Substitutions in a nanobody designed against a diguanylate cyclase

The target was a diguanylate cyclase from Pseudoalteromonas espejiana.

Target sequence: MECGDDLAIILIDIDHFKLFNDRYGHVEGDLCLYNVAQAIACTVSRTEDFVARYGGEEFVVLLPQTDKQGALFIAEHIQKAIEELQIPHADSFTGYLTLSMGINAINKDVECAQKDFIKAADSALYYSKRQGRNCLALS

Starting nanobody, numbered sequentially along the chain: QVQLVESGGGLVQPGGSLRLSCAASRSLLDFFLMGWYRQAPGKERESVASHIGEDGTLYADSVKGRFTISRDNAKNTVYLQMNSLKPEDTAVYYCTTIDLRRLKLSWGQGTQVTVSS

This is the structural model for those sequences.
Amino acid sequence: MECGDDLAIILIDIDHFKLFNDRYGHVEGDLCLYNVAQAIACTVSRTEDFVARYGGEEFVVLLPQTDKQGALFIAEHIQKAIEELQIPHADSFTGYLTLSMGINAINKDVECAQKDFIKAADSALYYSKRQGRNCLALS
Amino acid sequence: QVQLVESGGGLVQPGGSLRLSCAASRSLLDFFLMGWYRQAPGKERESVASHIGEDGTLYADSVKGRFTISRDNAKNTVYLQMNSLKPEDTAVYYCTTIDLRRLKLSWGQGTQVTVSS
């Protein structure tokens, strides 16, 4: 089985994080960011995988040798890991911290400009937020 | 095939500075991601600082404000300026890249940074 010809990206945003900081303070917000980052890193454990904070409350995951279905599987596991943390968020619909995610993947047969690769994931992330947050979208 | 050659590591006292260099065998404009990982003995590797896409820059929280990634496209070289070094920064530092044609992570051989009195 060969999956070495694919690269996937997952963009992740913490839902309502400004409201979280407004309610709980920035010290608690920083701890939240740390716990979310650790949960993502534990879920995304292959040596070739890349995980980093992308902005204030955003994360980026790059998954070599991973197609869209593999990336969806990983994103679903990240969502589950965050649900299991049960971080309270009084201003969230669920009462807990949730994530929104956007996914894109390419293979060797697809010529793709760098701006388009990440932009597709960003557009999917925006769509997931428009759908009500606490979900993921494929581009 | 991409070749990455790191240099600039060494022994430094706490509070000191080092500048790491990574020379690539290809134009830096070809890479979607290019940056630095580190691995301390007995620990998992971690991302330190990276350029991503056209104008994104990523830093680990543990190094933000102390380390600066930069590049010189004319020399195909990426730099990591490391200031205010602490003993916990001791690790082998690896240059890494991903480009969108090969879709694979490439690593250099690493350069040792040791922060010790």

All structures and binding effects described here were predicted, and none was measured.

The first variant combined F32Y in CDR1 with L105H in CDR3. The binder's Phe32 had rested against target Leu62, Gln114, Phe117 and Ile118, and its Leu105 against target Glu48. The predicted verdict on the pair was worse binding, so the starting design remained the running best. Tyr32 lost the Ile118 contact, while His105 hydrogen-bonded to the Glu48 backbone and reached target Pro64. A hydroxyl may have suited the largely nonpolar patch poorly, although neither substitution was isolated.

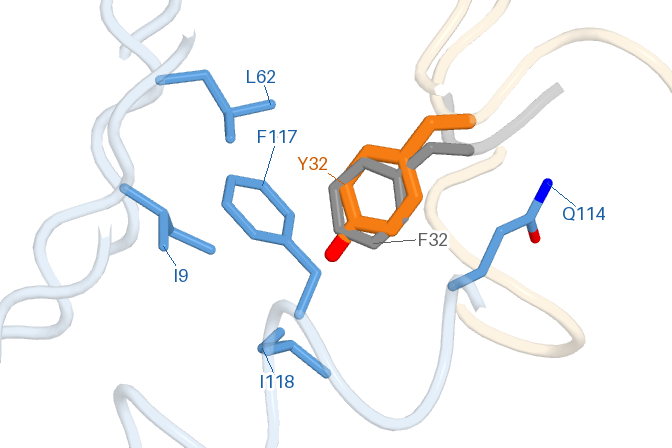
F32Y beside target Leu62, Gln114, Phe117 and Ile118, with the old side chain gray, the new one orange and target residues blue. These views use one predicted model apiece and draw its polar contacts as dashes; some don't hold up in repeat predictions, and the text doesn't count them.

F32W and L103F enlarged both Phe32 and the CDR3 residue Leu103, which had touched target Asp6, Leu7, Ile106, Asn107 and Lys108. For predicted binding, the combination was strongly detrimental. The variant could not be placed reliably on the target, perhaps because one or both larger rings lacked room.

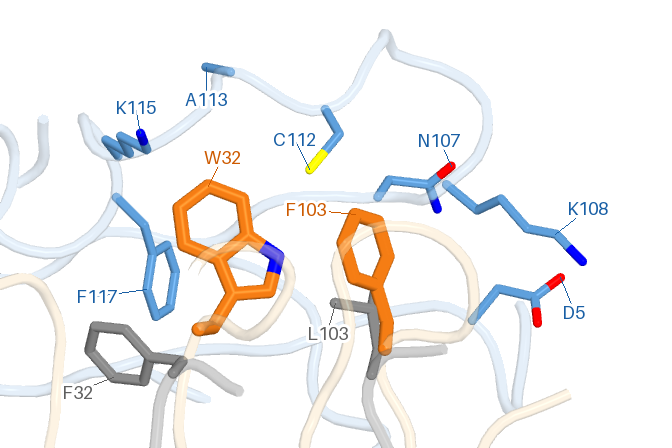
L103F and F32W with target Asp5, Asn107, Lys108 and Phe117.

L29T was paired with F32Y, which again added a hydroxyl near target Phe117. Leu29, in CDR1, had formed a backbone hydrogen bond to target Gln114. Engineered into the running best, these substitutions were predicted to loosen binding greatly. No dependable complex emerged. Both variants containing Tyr32 had now fared poorly, which cast suspicion on the tyrosine without proving it responsible.

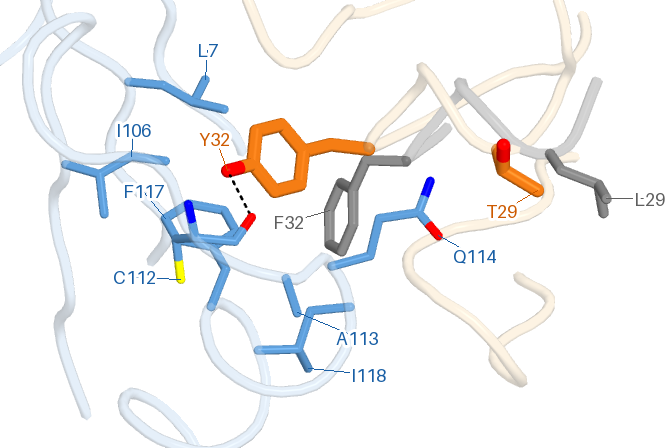
F32Y and L29T with target Gln114, Phe117 and Ile118.

L100I moved the branch point of CDR3 Leu100, which had lain against target Ile106, Gln114 and Phe117. The computed result was worse binding. Ile100 lost those contacts and only grazed target Cys112, while binder Phe32 exchanged target Leu62 and Ile118 for Leu7 and Ile106. In this setting, branching nearer the backbone probably kept the side chain from filling the hydrophobic site.

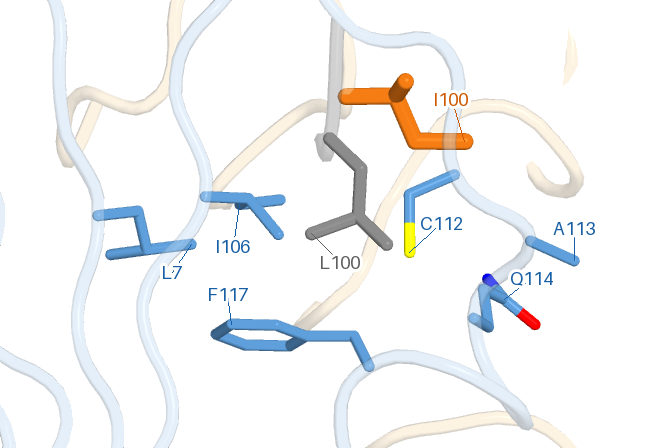
L100I with target Ile106, Cys112, Gln114 and Phe117.

L29V shortened the binder's Leu29, whose link to target Gln114 was a backbone hydrogen bond. For modelled binding, the substitution was about neutral, and it was not retained. Val29 kept the bond, consistent with an interaction that did not require the leucine side chain.

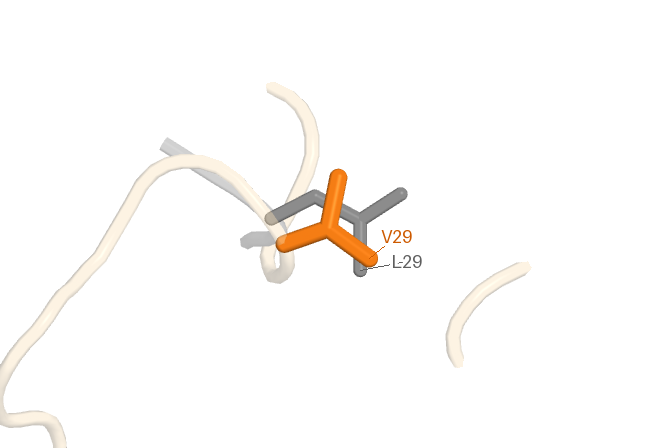
L29V, with no target residue near enough to be drawn.

F32V and L103A trimmed the binder's Phe32, beside the target helix bearing Phe117, and Leu103, which had spanned target Asp6, Leu7 and Ile106 to Lys108. Together they were predicted to roughly preserve binding, and the running best stood. Val32 still met target Phe117 and Ile118, Ala103 touched only Leu7, and binder Ile98 also reached Leu7. The bulk of the original residues therefore appeared dispensable.

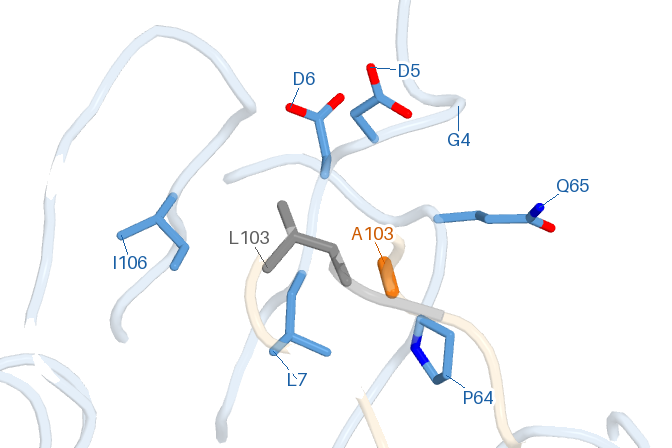
L103A with target Asp6, Leu7, Gln65 and Ile106.

L58D placed a charge at CDR2 Leu58, which had contacted target Phe50 and Tyr54, while L103V shortened the leucine beside target Leu7. The prediction for this pair was far worse binding, with no trustworthy bound arrangement. Since a smaller residue at position 103 had been tolerated, the likelier cause was the cost of burying a carboxylate against aromatic rings.

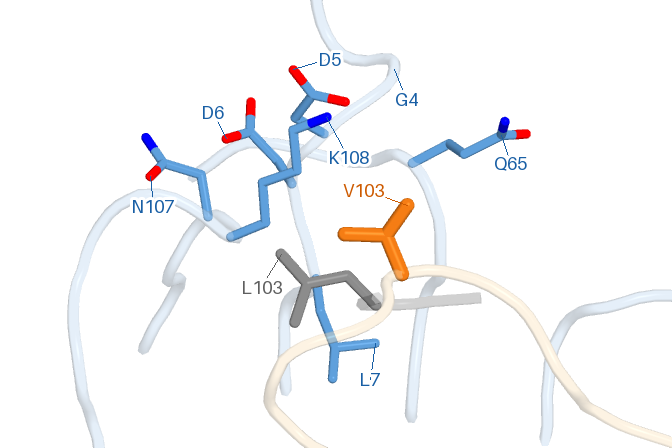
L103V with target Asp6, Leu7, Gln65 and Lys108.

F32I and L100F removed a ring from CDR1 and added one to CDR3, at positions that had both touched target Gln114 and Phe117. The net effect on predicted binding was essentially neutral, and the variant was set aside. Ile32 retained only Phe117, whereas Phe100 kept the leucine's contacts and added target Cys112 and Ala113. A gain at one position may have offset a loss at the other.

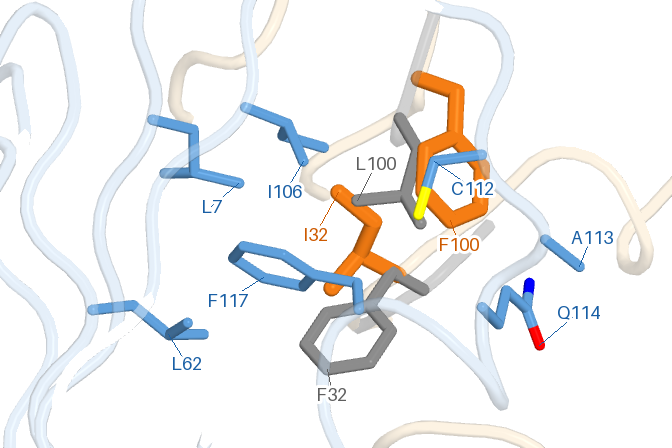
L100F and F32I with target Ile106, Cys112, Ala113, Gln114 and Phe117.

L58R alone replaced the binder leucine that lay against target Phe50 and Tyr54. Introduced into the running best, it was predicted to weaken binding severely. The position of the nanobody became uncertain. Together with the aspartate variant, this suggested that the aromatic patch favored a nonpolar partner over a charge of either sign.

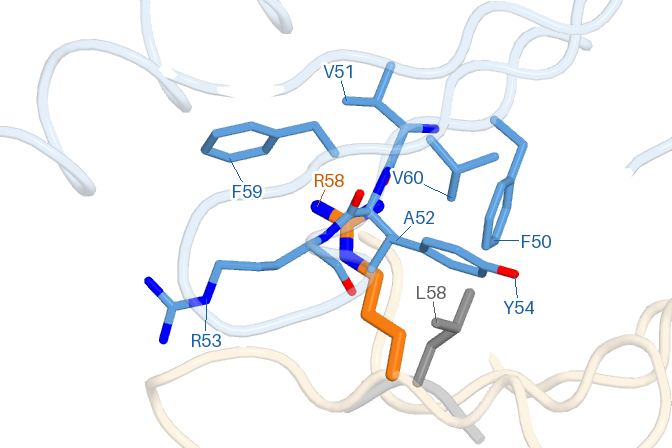
L58R laid onto the earlier design's pose, with target Phe50, Ala52, Arg53 and Tyr54.

L29F and G53S added bulk near target Gln114, to which binder Leu29 had made its backbone bond and which CDR2 Gly53 had only brushed. The computed verdict was much worse binding. No reliable structure was available to explain it. The ring might have crowded CDR1, or serine might have disturbed a loop conformation that depended on glycine.

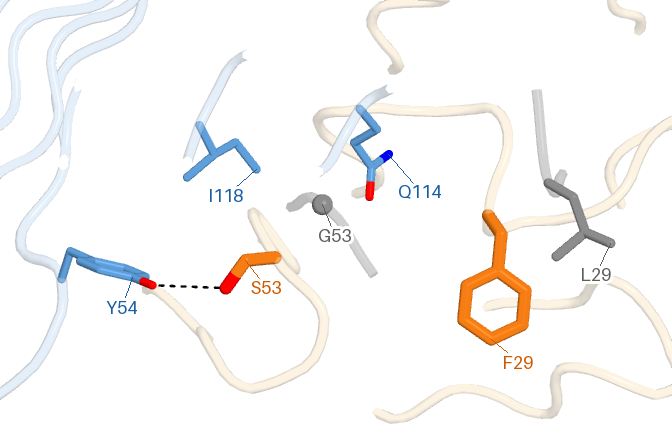
G53S and L29F with target Tyr54, Gln114 and Ile118.

F32I was next combined with L103G, replacing the ring beside target Leu62 and Phe117 and removing the side chain that had lain across target Leu7 and Ile106. For predicted binding, the pair was beneficial, and it became the running best. Ile32 contacted target Gln114, Phe117 and Ile118, and Gly103 formed a backbone-to-backbone hydrogen bond with target Gln65. Binder Ile98 gained target Leu7 and Pro64, and Leu100 gained target Ala113. Glycine's flexibility may have let CDR3 settle more closely, though its contribution was not separated from that of Ile32.

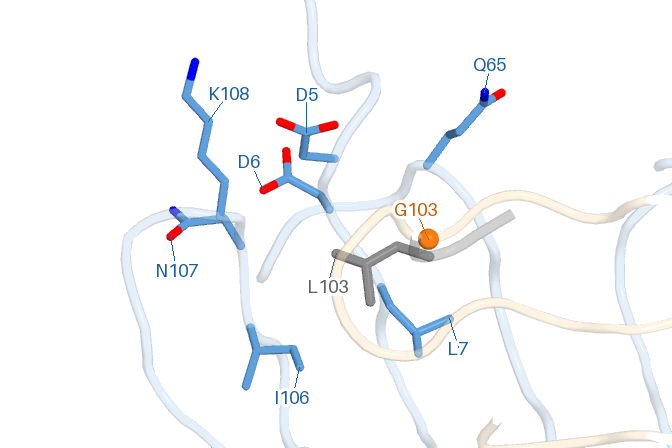
L103G with target Asp6, Leu7, Gln65 and Ile106.

D99F and R101K both altered CDR3. Asp99 had made marginal contact with target Leu7, while Arg101 had bonded to the backbone of target Lys108 and formed a salt bridge with target Glu111. Built into the new running best, the substitutions left predicted binding about the same and were not kept. Phe99 remained peripheral, and Lys101 held the salt bridge but lost the hydrogen bond. Conserving the positive charge may have been sufficient.

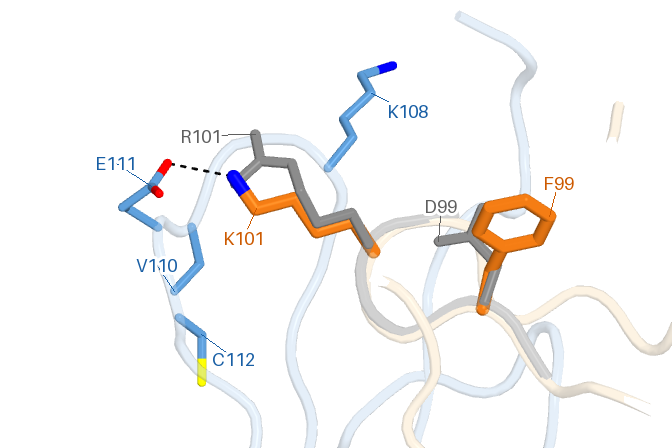
R101K and D99F with target Lys108, Val110, Glu111 and Cys112.

L100I was then made in this background, where binder Leu100 touched target Ile106, Ala113, Gln114 and Phe117. The prediction showed no real difference, leaving the running best unchanged. This time Ile100 kept all those partners except Ala113. Tolerance of isoleucine thus seemed to depend on how the surrounding loops were seated.

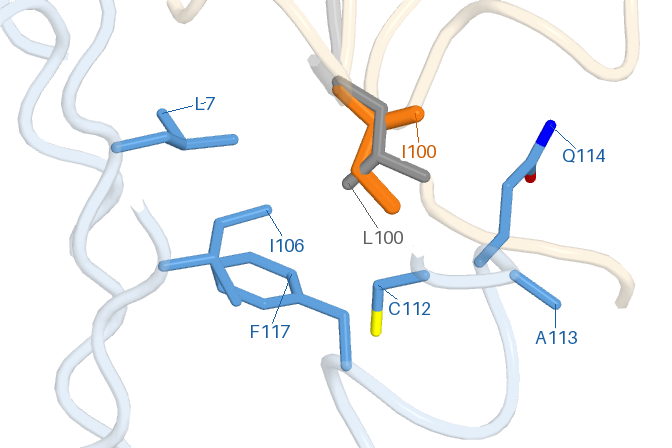
L100I with target Ile106, Ala113, Gln114 and Phe117.

L33F enlarged CDR1 Leu33, which had contacted target Phe50 and Leu62, and G103N added a side chain to the glycine bonded to target Gln65. For computed binding, the combination was highly detrimental. It yielded no credible bound geometry. Crowding at position 33 and lost flexibility at position 103 were both plausible causes.

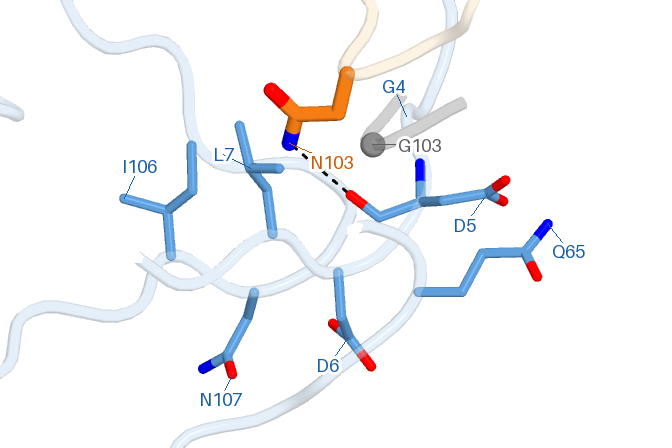
G103N with target Asp5, Asp6, Leu7 and Gln65.

I52L and L58I exchanged isomers in CDR2, where Ile52 had touched target Tyr54 and Val60, and Leu58 target Phe50 and Tyr54. Engineered into the running best, they were predicted to tighten binding, and both were carried forward. The earlier contacts of both positions persisted, while binder Leu52 added target Ile118 and binder Ile58 added target Ala52. The altered branching probably improved the fit while keeping the surface nonpolar, but neither substitution could be credited alone.

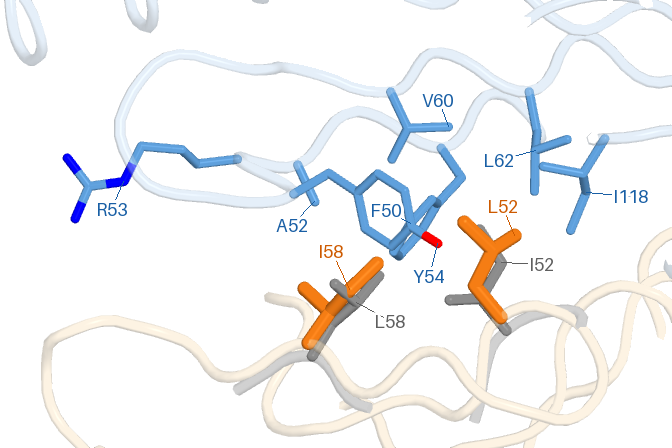
L58I and I52L with target Phe50, Ala52, Tyr54, Val60 and Ile118.

L100F was tested by itself, replacing a leucine that now met target Ile106, Gln114 and Phe117. The predicted verdict was better binding, and the variant became the running best. Phe100 additionally reached target Leu7, Cys112 and Ala113, and binder Arg101 gained hydrogen bonds to the backbones of target Asn107 and Val110. Binder Ile32 lost target Leu62 and Phe117, but fuller occupation of the hydrophobic site apparently outweighed this. The earlier neutral result with Phe100, when Leu103 and the original CDR2 were present, suggested that the benefit depended on context.

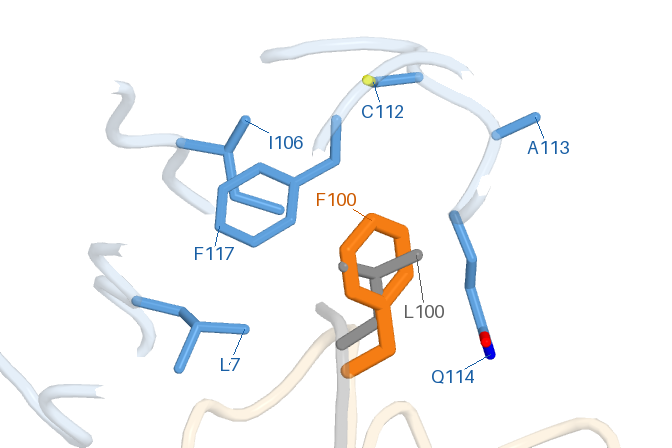
L100F with target Leu7, Ile106, Cys112, Ala113, Gln114 and Phe117.

F31N and F100M replaced CDR1 Phe31, which had made a backbone hydrogen bond to target Gln114, and the CDR3 ring lying among target Leu7, Ile106 and Phe117. For predicted binding, the pair was severely detrimental, and it was discarded. The nanobody shifted, Asn31 scarcely reached Gln114, and Met100 lost Ile106. Backbone bonding to Gln114 passed from binder residues 29 and 31 to residues 32 and 33. Phe31 may have supported the shape of CDR1, or flexible methionine may have anchored CDR3 less well.

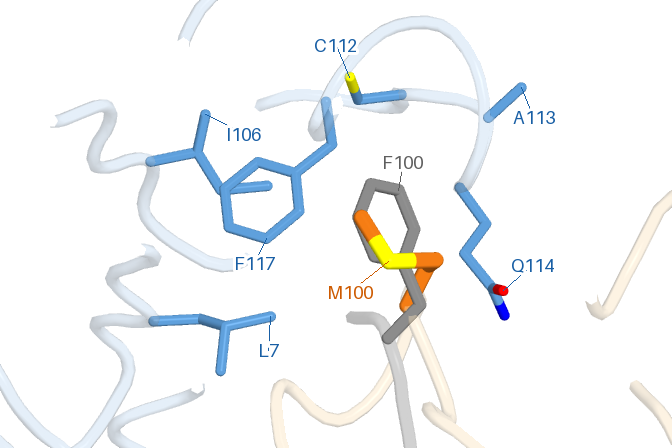
F100M with target Leu7, Ile106, Cys112 and Phe117.

The best design overall carried F32I, I52L, L58I, L100F and L103G. It was predicted to bind far better than the starting nanobody, and its interface was modelled with confidence.

Final sequence: QVQLVESGGGLVQPGGSLRLSCAASRSLLDFILMGWYRQAPGKERESVASHLGEDGTIYADSVKGRFTISRDNAKNTVYLQMNSLKPEDTAVYYCTTIDFRRGKLSWGQGTQVTVSS

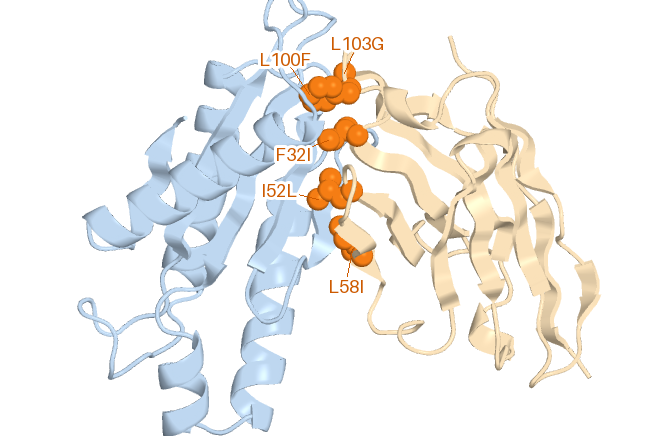
The whole final complex, with the target pale blue, the binder pale orange and side chains that differ from the start as orange spheres.

The predictions favored a binder that covered the target's nonpolar surfaces with closely fitted side chains. Around target Phe50, Tyr54 and Leu62, this meant aliphatic residues at binder positions 33, 52, 58 and 98, supported by framework Tyr37. Around target Leu7, Ile106 and the helix bearing Phe117, it meant phenylalanine at binder position 100, in combination with a moderately sized Ile32 and a Gly103 able to pair with the backbone of target Gln65. Polar contacts completed the modelled interface: CDR1 backbone bonds to target Gln114, bonds from binder Arg45 and Arg101 to the target backbone, and a salt bridge between binder Asp61 and target Arg53.

The predictions disfavored charge at binder position 58 and gave no advantage to isoleucine at 100. With less certainty, because the substitutions came in pairs, they also argued against tyrosine or tryptophan at 32, added bulk at 33 or 53, asparagine in place of Gly103, and removing the rings at 31 and 100 together.